The target is a Sen15 domain-containing protein from Mucorales, annotated as a subunit of the tRNA-splicing endonuclease. The sequence used here may cover just one domain of it.

Target sequence: MLLDTFSTFANVYPKQTPLLKQVYFDLVLEKTWKQVKIEKVDSLSLCAIVAHEPGTPLDQRHIILPIHQETQLSVARISIRLATIFVSITEAGLSNTLQGTPPTQITLAIVSPDSTTVYYHVEKGLVGPKDKI

The starting design, a 78-residue minibinder: SERRIRRLRRVIRRAREGILDRPERIRITIELLRENPDMDPLLRRLLIRIKEDEPIDLIETRIFLRFLIRQLREAEAS

Predicted starting complex, target first:
Amino acid sequence: MLLDTFSTFANVYPKQTPLLKQVYFDLVLEKTWKQVKIEKVDSLSLCAIVAHEPGTPLDQRHIILPIHQETQLSVARISIRLATIFVSITEAGLSNTLQGTPPTQITLAIVSPDSTTVYYHVEKGLVGPKDKI
Amino acid sequence: SERRIRRLRRVIRRAREGILDRPERIRITIELLRENPDMDPLLRRLLIRIKEDEPIDLIETRIFLRFLIRQLREAEAS
């Protein structure tokens, strides 16, 4: 029996598993990112992907959160949710460096219904969101 | 090589049309595993499942197709 890392997560985070597969292989096949690893973030009930973008310093890592486009954050709650996200990824031990420094950046991978993925880098200490109310 | 480019084009066309037969899918997968020893570990595991004729879902089928297209592009560029 072959081990399938995505099958392991399907029982815990079933809604995210398709997104996780799509983003993981987009990074590997289309963007050719390296050292792509899946990490659980239990306090957020999802998995993140930690990966190296070619052309950046060798010790640098992006922390990627796959989310569904239909899961839109309310403009009024964006900064509260981002602060919680940074606490959660810090508690999970994730880092933007191999040295394990506290994370200062995340990358949102927004997957649309047509499987198009758009990536947004978000820095800790977020500037207030634009109102779309 | 020219022969490999023609084979990859045929396999991709048949996979898109849903008429790629099982023996041909397995054979190309074995070759891809041999030719890419340093591939991504989860991609490698997917290819091993395809080699063993295990069920794969629609997302995994699309991933396999994208990998074949990448292999064709690399062959055409060499």

The site includes the target's N-terminal stretch, Met1 to Phe6, and a helical face running from Pro18 to Glu30. Tyr24, Phe25, Val28 and Leu29 offer hydrophobic surface, bordered by charged Asp4, Lys21, Asp26 and Glu30. The binder meets it with helices 3 and 4 and nearby loops.

All structures and binding effects here are computed estimates that experiments would have to confirm. Each design is built from and compared with the best one so far, called the template. Replaced residues are always the binder's, and the partners they touch are the target's.

The first design has phenylalanine in place of Asp40 and serine in place of Arg62. Asp40, in the loop before helix 3, hydrogen-bonds to Tyr24 and rests against Tyr24 and Val28, while Arg62 on helix 4 grazes Ser115. Predicted binding is greatly reduced, and the binder has no reliable placement. Losing the hydrogen bond to Tyr24 is a plausible cause, though the two replacements cannot be separated.

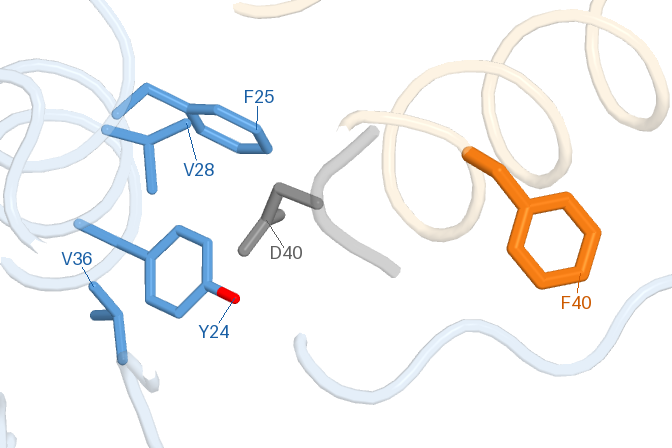
Phenylalanine in place of Asp40, overlaid on the template's pose near target Tyr24, Phe25 and Val28, with the old side chain gray, the new one orange and target residues blue. The close-ups each come from a single predicted structure, whose polar contacts are dashed; some don't hold up in repeat predictions, and the text doesn't count them.

Next come two replacements on helix 3: phenylalanine in place of Leu42, which lies against Thr5, Phe6 and Tyr24, and glutamate in place of Ile48, which touches Leu2. This design comes out behind in the prediction. Phe42 keeps Tyr24 but trades Thr5 and Phe6 for Phe25 and Ile38, and Glu48 finds no lasting partner. The larger ring may fit poorly beside the target's N-terminal stretch.

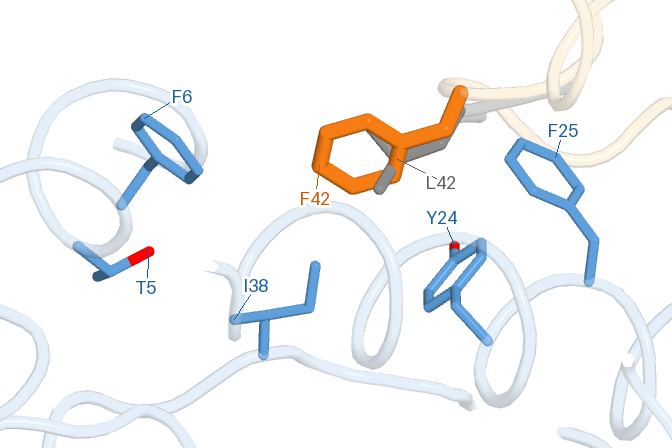
Phenylalanine in place of Leu42, with target Thr5, Phe6, Tyr24, Phe25 and Ile38.

Binder Leu43 and Ile63 both contact the target's Phe25, from helices 3 and 4 respectively. With tyrosine in place of Leu43 and leucine in place of Ile63, the modelled interface deteriorates sharply. No dependable arrangement emerges. The space around Phe25 may tolerate little added bulk or altered branching.

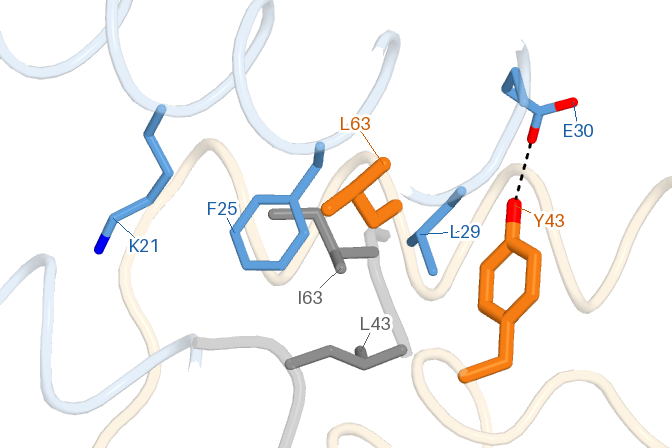
Tyrosine in place of Leu43 and leucine in place of Ile63, with target Lys21, Phe25, Leu29 and Glu30.

Another design combines glycine in place of Leu42, glutamine in place of Glu60 and tyrosine in place of Phe64. Leu42 covers Thr5, Phe6 and Tyr24; Glu60 forms a salt bridge with Lys21 but lies near the like-charged Asp4; Phe64 has no regular target contact. The result is expected to be a much weaker binder, and its position on the target is uncertain. Lost packing, a lost salt bridge or a disturbance within the binder could each contribute.

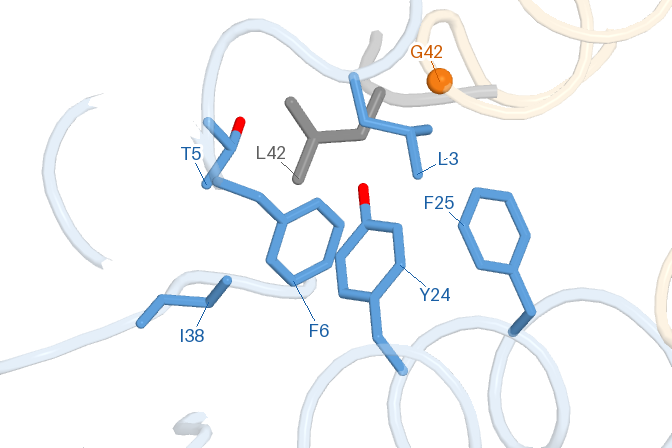
Glycine in place of Leu42, with target Thr5, Phe6, Tyr24 and neighbors.

Three arginines change together, with tyrosine in place of Arg45, leucine in place of Arg49 and asparagine in place of Arg66. Arg45 brushes Leu2 and Leu3, Arg49 pairs with Asp4, and Arg66 pairs with Asp26 and Glu30. The combination is computed to be highly unfavorable and yields no trustworthy pose. Removing charge partners from both acidic edges of the site at once may be too costly.

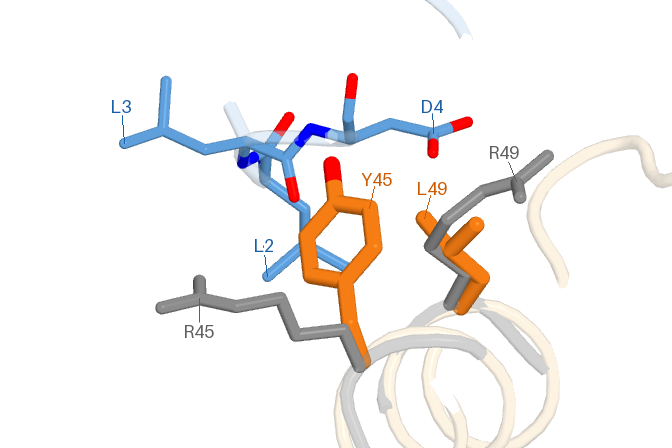
Tyrosine in place of Arg45 and leucine in place of Arg49, overlaid on the template's pose beside target Leu2, Leu3 and Asp4.

Glycine in place of Leu42 appears again, now with histidine in place of Arg49 and tyrosine in place of Phe67. The old residues contact the Thr5, Phe6 and Tyr24 cluster, Asp4, and Leu29, respectively. Predicted binding is essentially unchanged, and the template stays. Gly42 makes a backbone hydrogen bond to Tyr24, His49 loses Asp4, and Tyr67 still meets Leu29. Leucine at 42 thus seems dispensable, and glycine alone is unlikely to explain the earlier collapse.

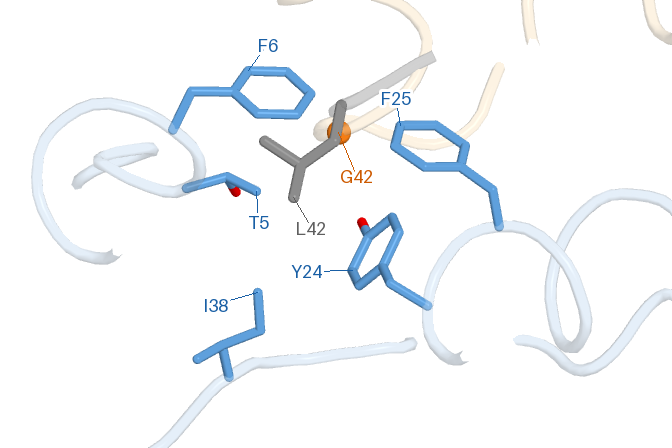
Glycine in place of Leu42, with target Thr5, Phe6, Tyr24, Phe25 and Ile38.

The following design carries asparagine in place of Asp40, glutamine in place of Arg49 and tyrosine in place of Arg70. Asp40 and Arg49 engage Tyr24 and Asp4, and Arg70 hydrogen-bonds to the backbone of Val28 and Leu29. The modelled interface deteriorates. Asn40 preserves the aspartate's contacts, but Gln49 has no steady partner and Tyr70 merely leans on Leu29. The missing polar links probably outweigh a new salt bridge from binder Arg73 to Glu30.

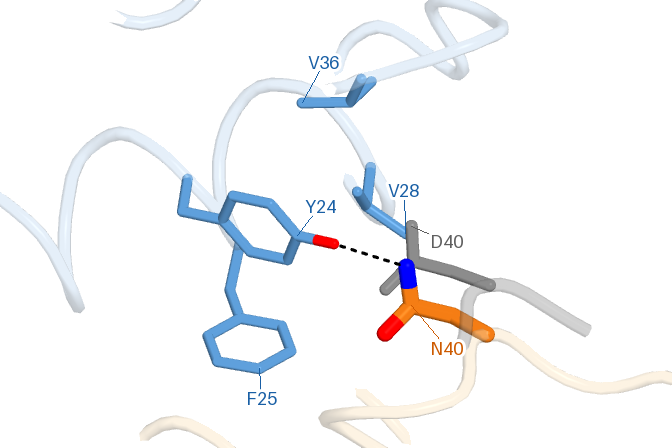
Asparagine in place of Asp40, with target Tyr24, Phe25, Val28 and Val36.

Two hydrophobic residues turn polar, with asparagine in place of Leu42 and glutamine in place of Ile59. Leu42 sits against Thr5, Phe6 and Tyr24, and Ile59, early in helix 4, against Pro18 and Gln22. Predicted binding is improved, and this design becomes the template. Asn42 hydrogen-bonds to Thr5 and Tyr24 while still touching Phe6. Gln59 bonds to the Pro18 backbone and lies along Lys21, although binder Asp57 loses its salt bridge to that lysine. Both amides seem to supply polar partners without giving up packing, and their shares of the gain are unknown.

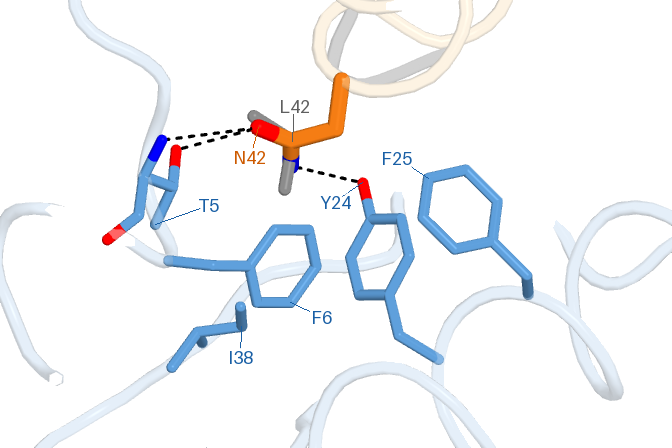
Asparagine in place of Leu42, with target Thr5, Phe6, Tyr24, Phe25 and Ile38.

In the new template, Ile48 has no persistent target contact and Phe67 rests on Leu29. A design with methionine in place of Ile48 and leucine in place of Phe67 is expected to be a weaker binder. Met48 reaches Leu2 and Leu67 retains Leu29, so the contacts offer no clear explanation. An aromatic ring may simply cover Leu29 better.

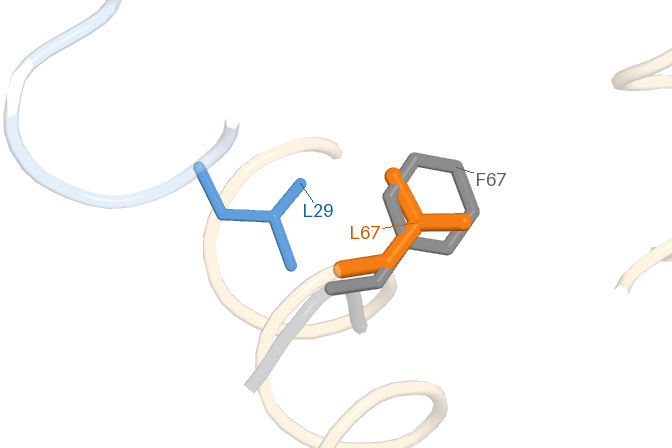
Leucine in place of Phe67, with target Leu29.

Helix 4 then receives leucine in place of Gln59, methionine in place of Phe67 and lysine in place of Arg70. Gln59 holds the Pro18 backbone, Phe67 contacts Leu29, and Arg70 now only skims Leu29 and Thr32. These replacements are computed to be unfavorable. Leu59 fits against Pro18, Lys21 and Gln22 but cannot make the side-chain hydrogen bond, and Met67 and Lys70 both touch Leu29. Losing that bond or the ring at 67 could be responsible, despite a new bond from binder Arg62 to Ser115.

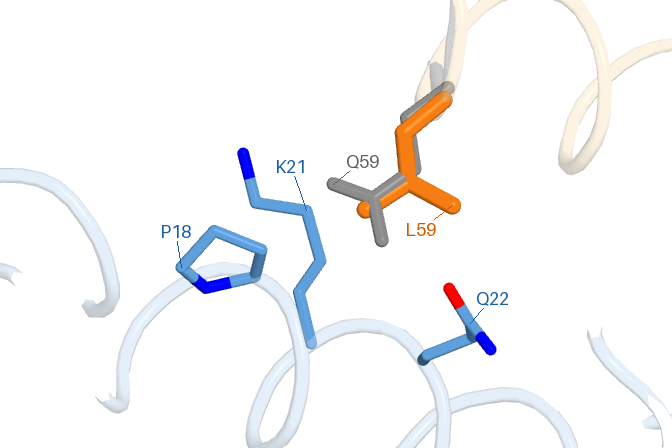
Leucine in place of Gln59, with target Pro18, Lys21 and Gln22.

The next design has methionine in place of Asp40, threonine in place of Arg45 and alanine in place of Arg66. Asp40 bonds to Tyr24, Arg45 now lies on Asp4 and bonds to Thr5, and Arg66 makes only glancing contacts around Asp26 and Glu30. It falls far behind in the prediction, with no settled binding mode. Methionine cannot reproduce the bond to Tyr24, and threonine may be too short to reach Thr5.

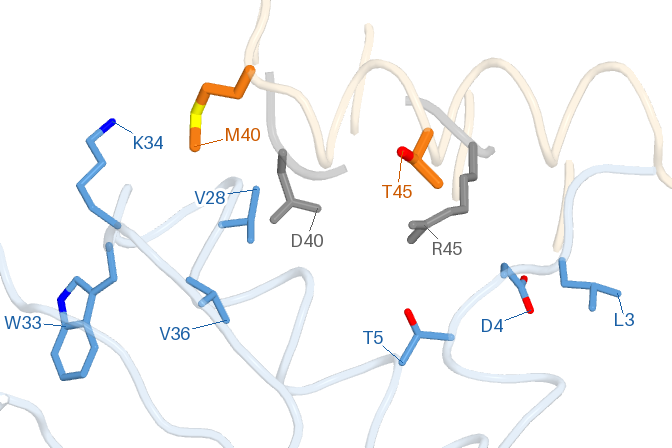
Methionine in place of Asp40 and threonine in place of Arg45, overlaid on the template's pose near target Asp4, Thr5 and Val28.

Starting from those same arginine contacts, another design uses glutamine in place of Arg45 and methionine in place of Arg66. The modelled interface improves, and both replacements join the template. Gln45 stays against Asp4 and hydrogen-bonds to both the backbone and side chain of Thr5. Met66 settles on Leu29 and Glu30. The pair likely helps by adding a hydrogen bond and turning a loose contact into steady packing.

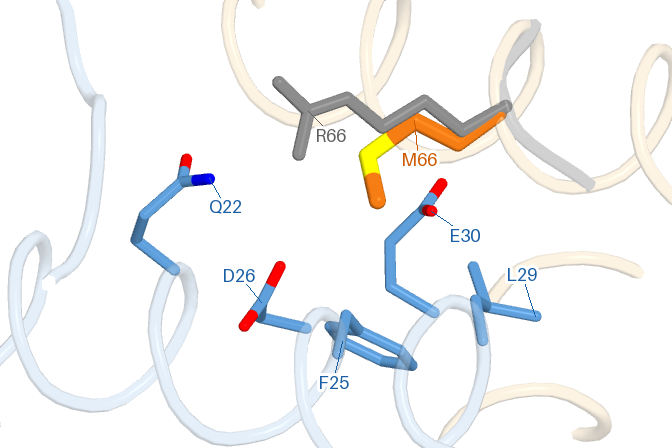
Methionine in place of Arg66, with target Gln22, Phe25, Asp26, Leu29 and Glu30.

Asparagine in place of Asp40 is then paired with phenylalanine in place of Leu43, changing the residues that meet Tyr24 and Val28, and Phe25, respectively. Predicted binding is severely reduced, and the binder cannot be placed with confidence. Because Asn40 kept its contacts earlier, suspicion falls mainly on the ring at 43, which may crowd Phe25.

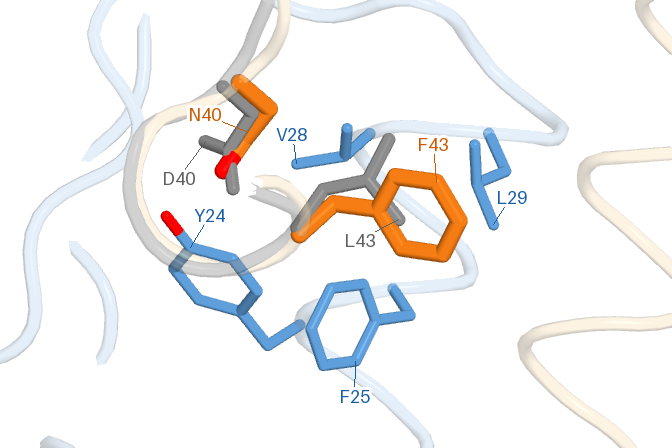
Asparagine in place of Asp40 and phenylalanine in place of Leu43, overlaid on the template's pose near target Tyr24, Phe25, Val28 and Leu29.

A further design introduces threonine in place of Asn42, lysine in place of Ile63 and arginine in place of Met66. Asn42 bonds to Thr5 and Tyr24, Ile63 sits against Lys21 and Phe25, and Met66 covers Leu29 and Glu30. The set is computed to be strongly unfavorable, leaving the pose unresolved. Lys63 would put a positive charge on a hydrophobic patch beside the target's Lys21, though the other replacements may add to the loss.

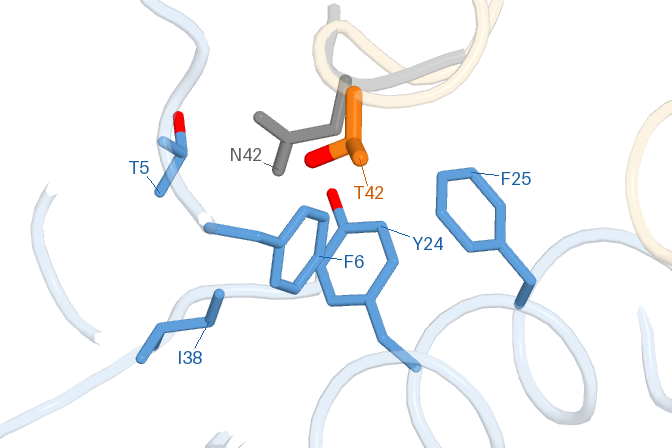
Threonine in place of Asn42, overlaid on the template's pose near target Thr5, Phe6 and Tyr24.

Next are tyrosine in place of Leu32, glutamate in place of Ile48 and valine in place of Glu60. Leu32, on helix 2, makes no regular target contact, Ile48 is back against Leu2, and Glu60 pairs with Lys21 while sitting near Asp4. This design comes out ahead in the prediction and takes over as the template. Tyr32 has no steady partner, and Glu48 and Val60 only graze Leu2 and Lys21. Elsewhere, binder Leu43 gains Leu29 and Leu46 gains Phe25, while Met66 and Arg70 each lose a contact and Arg49 nears the like-charged Lys21. Relief of repulsion from Asp4 and closer central packing may explain the gain, but no replacement is isolated.

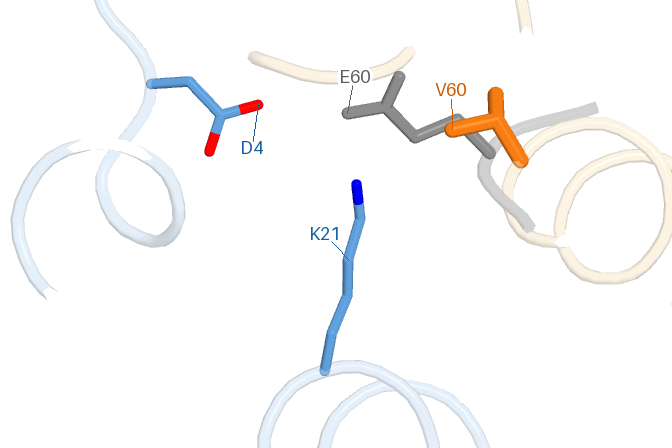
Valine in place of Glu60, with target Asp4 and Lys21.

With glutamate in place of Gln59 and asparagine in place of Arg62, the changes fall on residues that hydrogen-bond to the Pro18 backbone and to Ser115. The design is expected to be a weaker binder. Glu59 gains a salt bridge with Lys21, but both hydrogen bonds disappear, as do binder Leu46's contact with Phe25 and Arg49's pairing with Asp4. Unlike glutamine, a charged glutamate cannot donate to a backbone carbonyl, and the new ion pair apparently does not cover the losses.

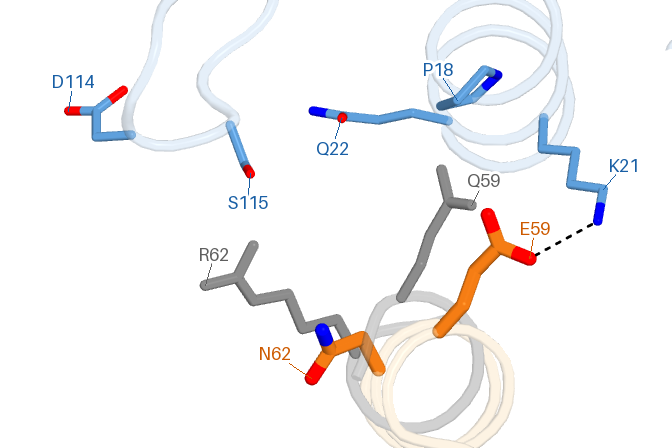
Glutamate in place of Gln59 and asparagine in place of Arg62, with target Pro18, Lys21, Gln22, Asp114 and Ser115.

Another design combines asparagine in place of Gln45, glutamine in place of Val60 and valine in place of Ile63. Gln45 grips Thr5, Val60 brushes Lys21, and Ile63 contacts Lys21 and Phe25. The modelled interface deteriorates greatly. Asn45 bonds to the Leu3 backbone instead of Thr5, Gln60 has no lasting partner, and Val63 keeps only Phe25. Binder Leu43 and Leu46 both lose Phe25, although Asn42 gains it. Shortening residues 45 and 63 by one carbon each may shift the whole fit.

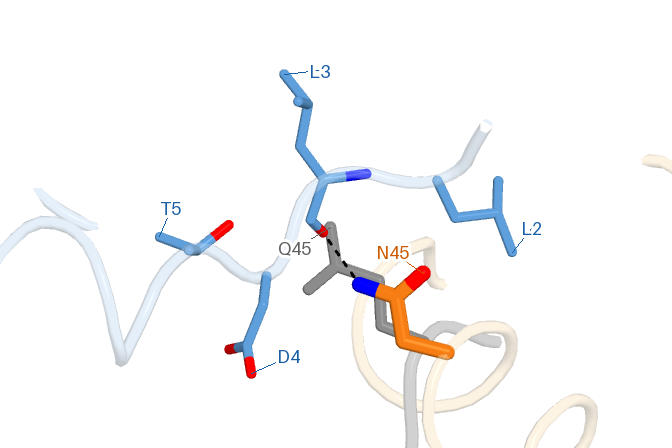
Asparagine in place of Gln45, with target Leu2, Leu3, Asp4 and Thr5.

The best design overall is the last template, which carries Tyr32, Asn42, Gln45, Glu48, Gln59, Val60 and Met66. Its predicted binding is greatly improved over the start, and its interface is modelled with confidence.

Final sequence: SERRIRRLRRVIRRAREGILDRPERIRITIEYLRENPDMDPNLRQLLERIKEDEPIDLQVTRIFLMFLIRQLREAEAS

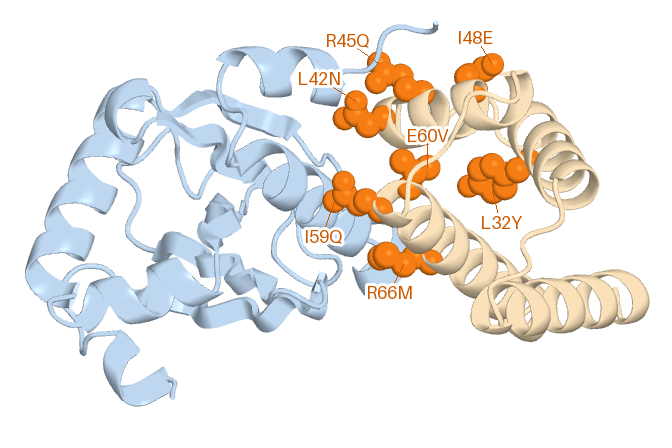
The final complex, with the target pale blue, the binder pale orange and side chains that differ from the start as orange spheres.

For this target, the predictions favor an aliphatic center surrounded by well-placed hydrogen bonds, with the caution that every replacement was tested alongside others. Binder Leu43, Leu46 and Ile63 enclose the target's Phe25, while Met66 and an aromatic residue at 67 cover Leu29. Around them, binder Asp40 bonds to Tyr24, Asn42 to Thr5 and Tyr24, Gln45 to Thr5, and Gln59 to the Pro18 backbone. Binder arginines at 49, 62, 70 and 73 reach Asp4, Ser115, the backbone of Leu29 and Glu30, and the Glu30 side chain, respectively. Position 60 does well with valine, which keeps negative charge away from the target's Asp4.

The predictions argue against hydrophobic residues at binder position 40, rings at 42 or 43, shorter side chains at 45, losing the hydrogen-bond donor at 59 or the ring at 67, and replacing Ile63 even with a close relative.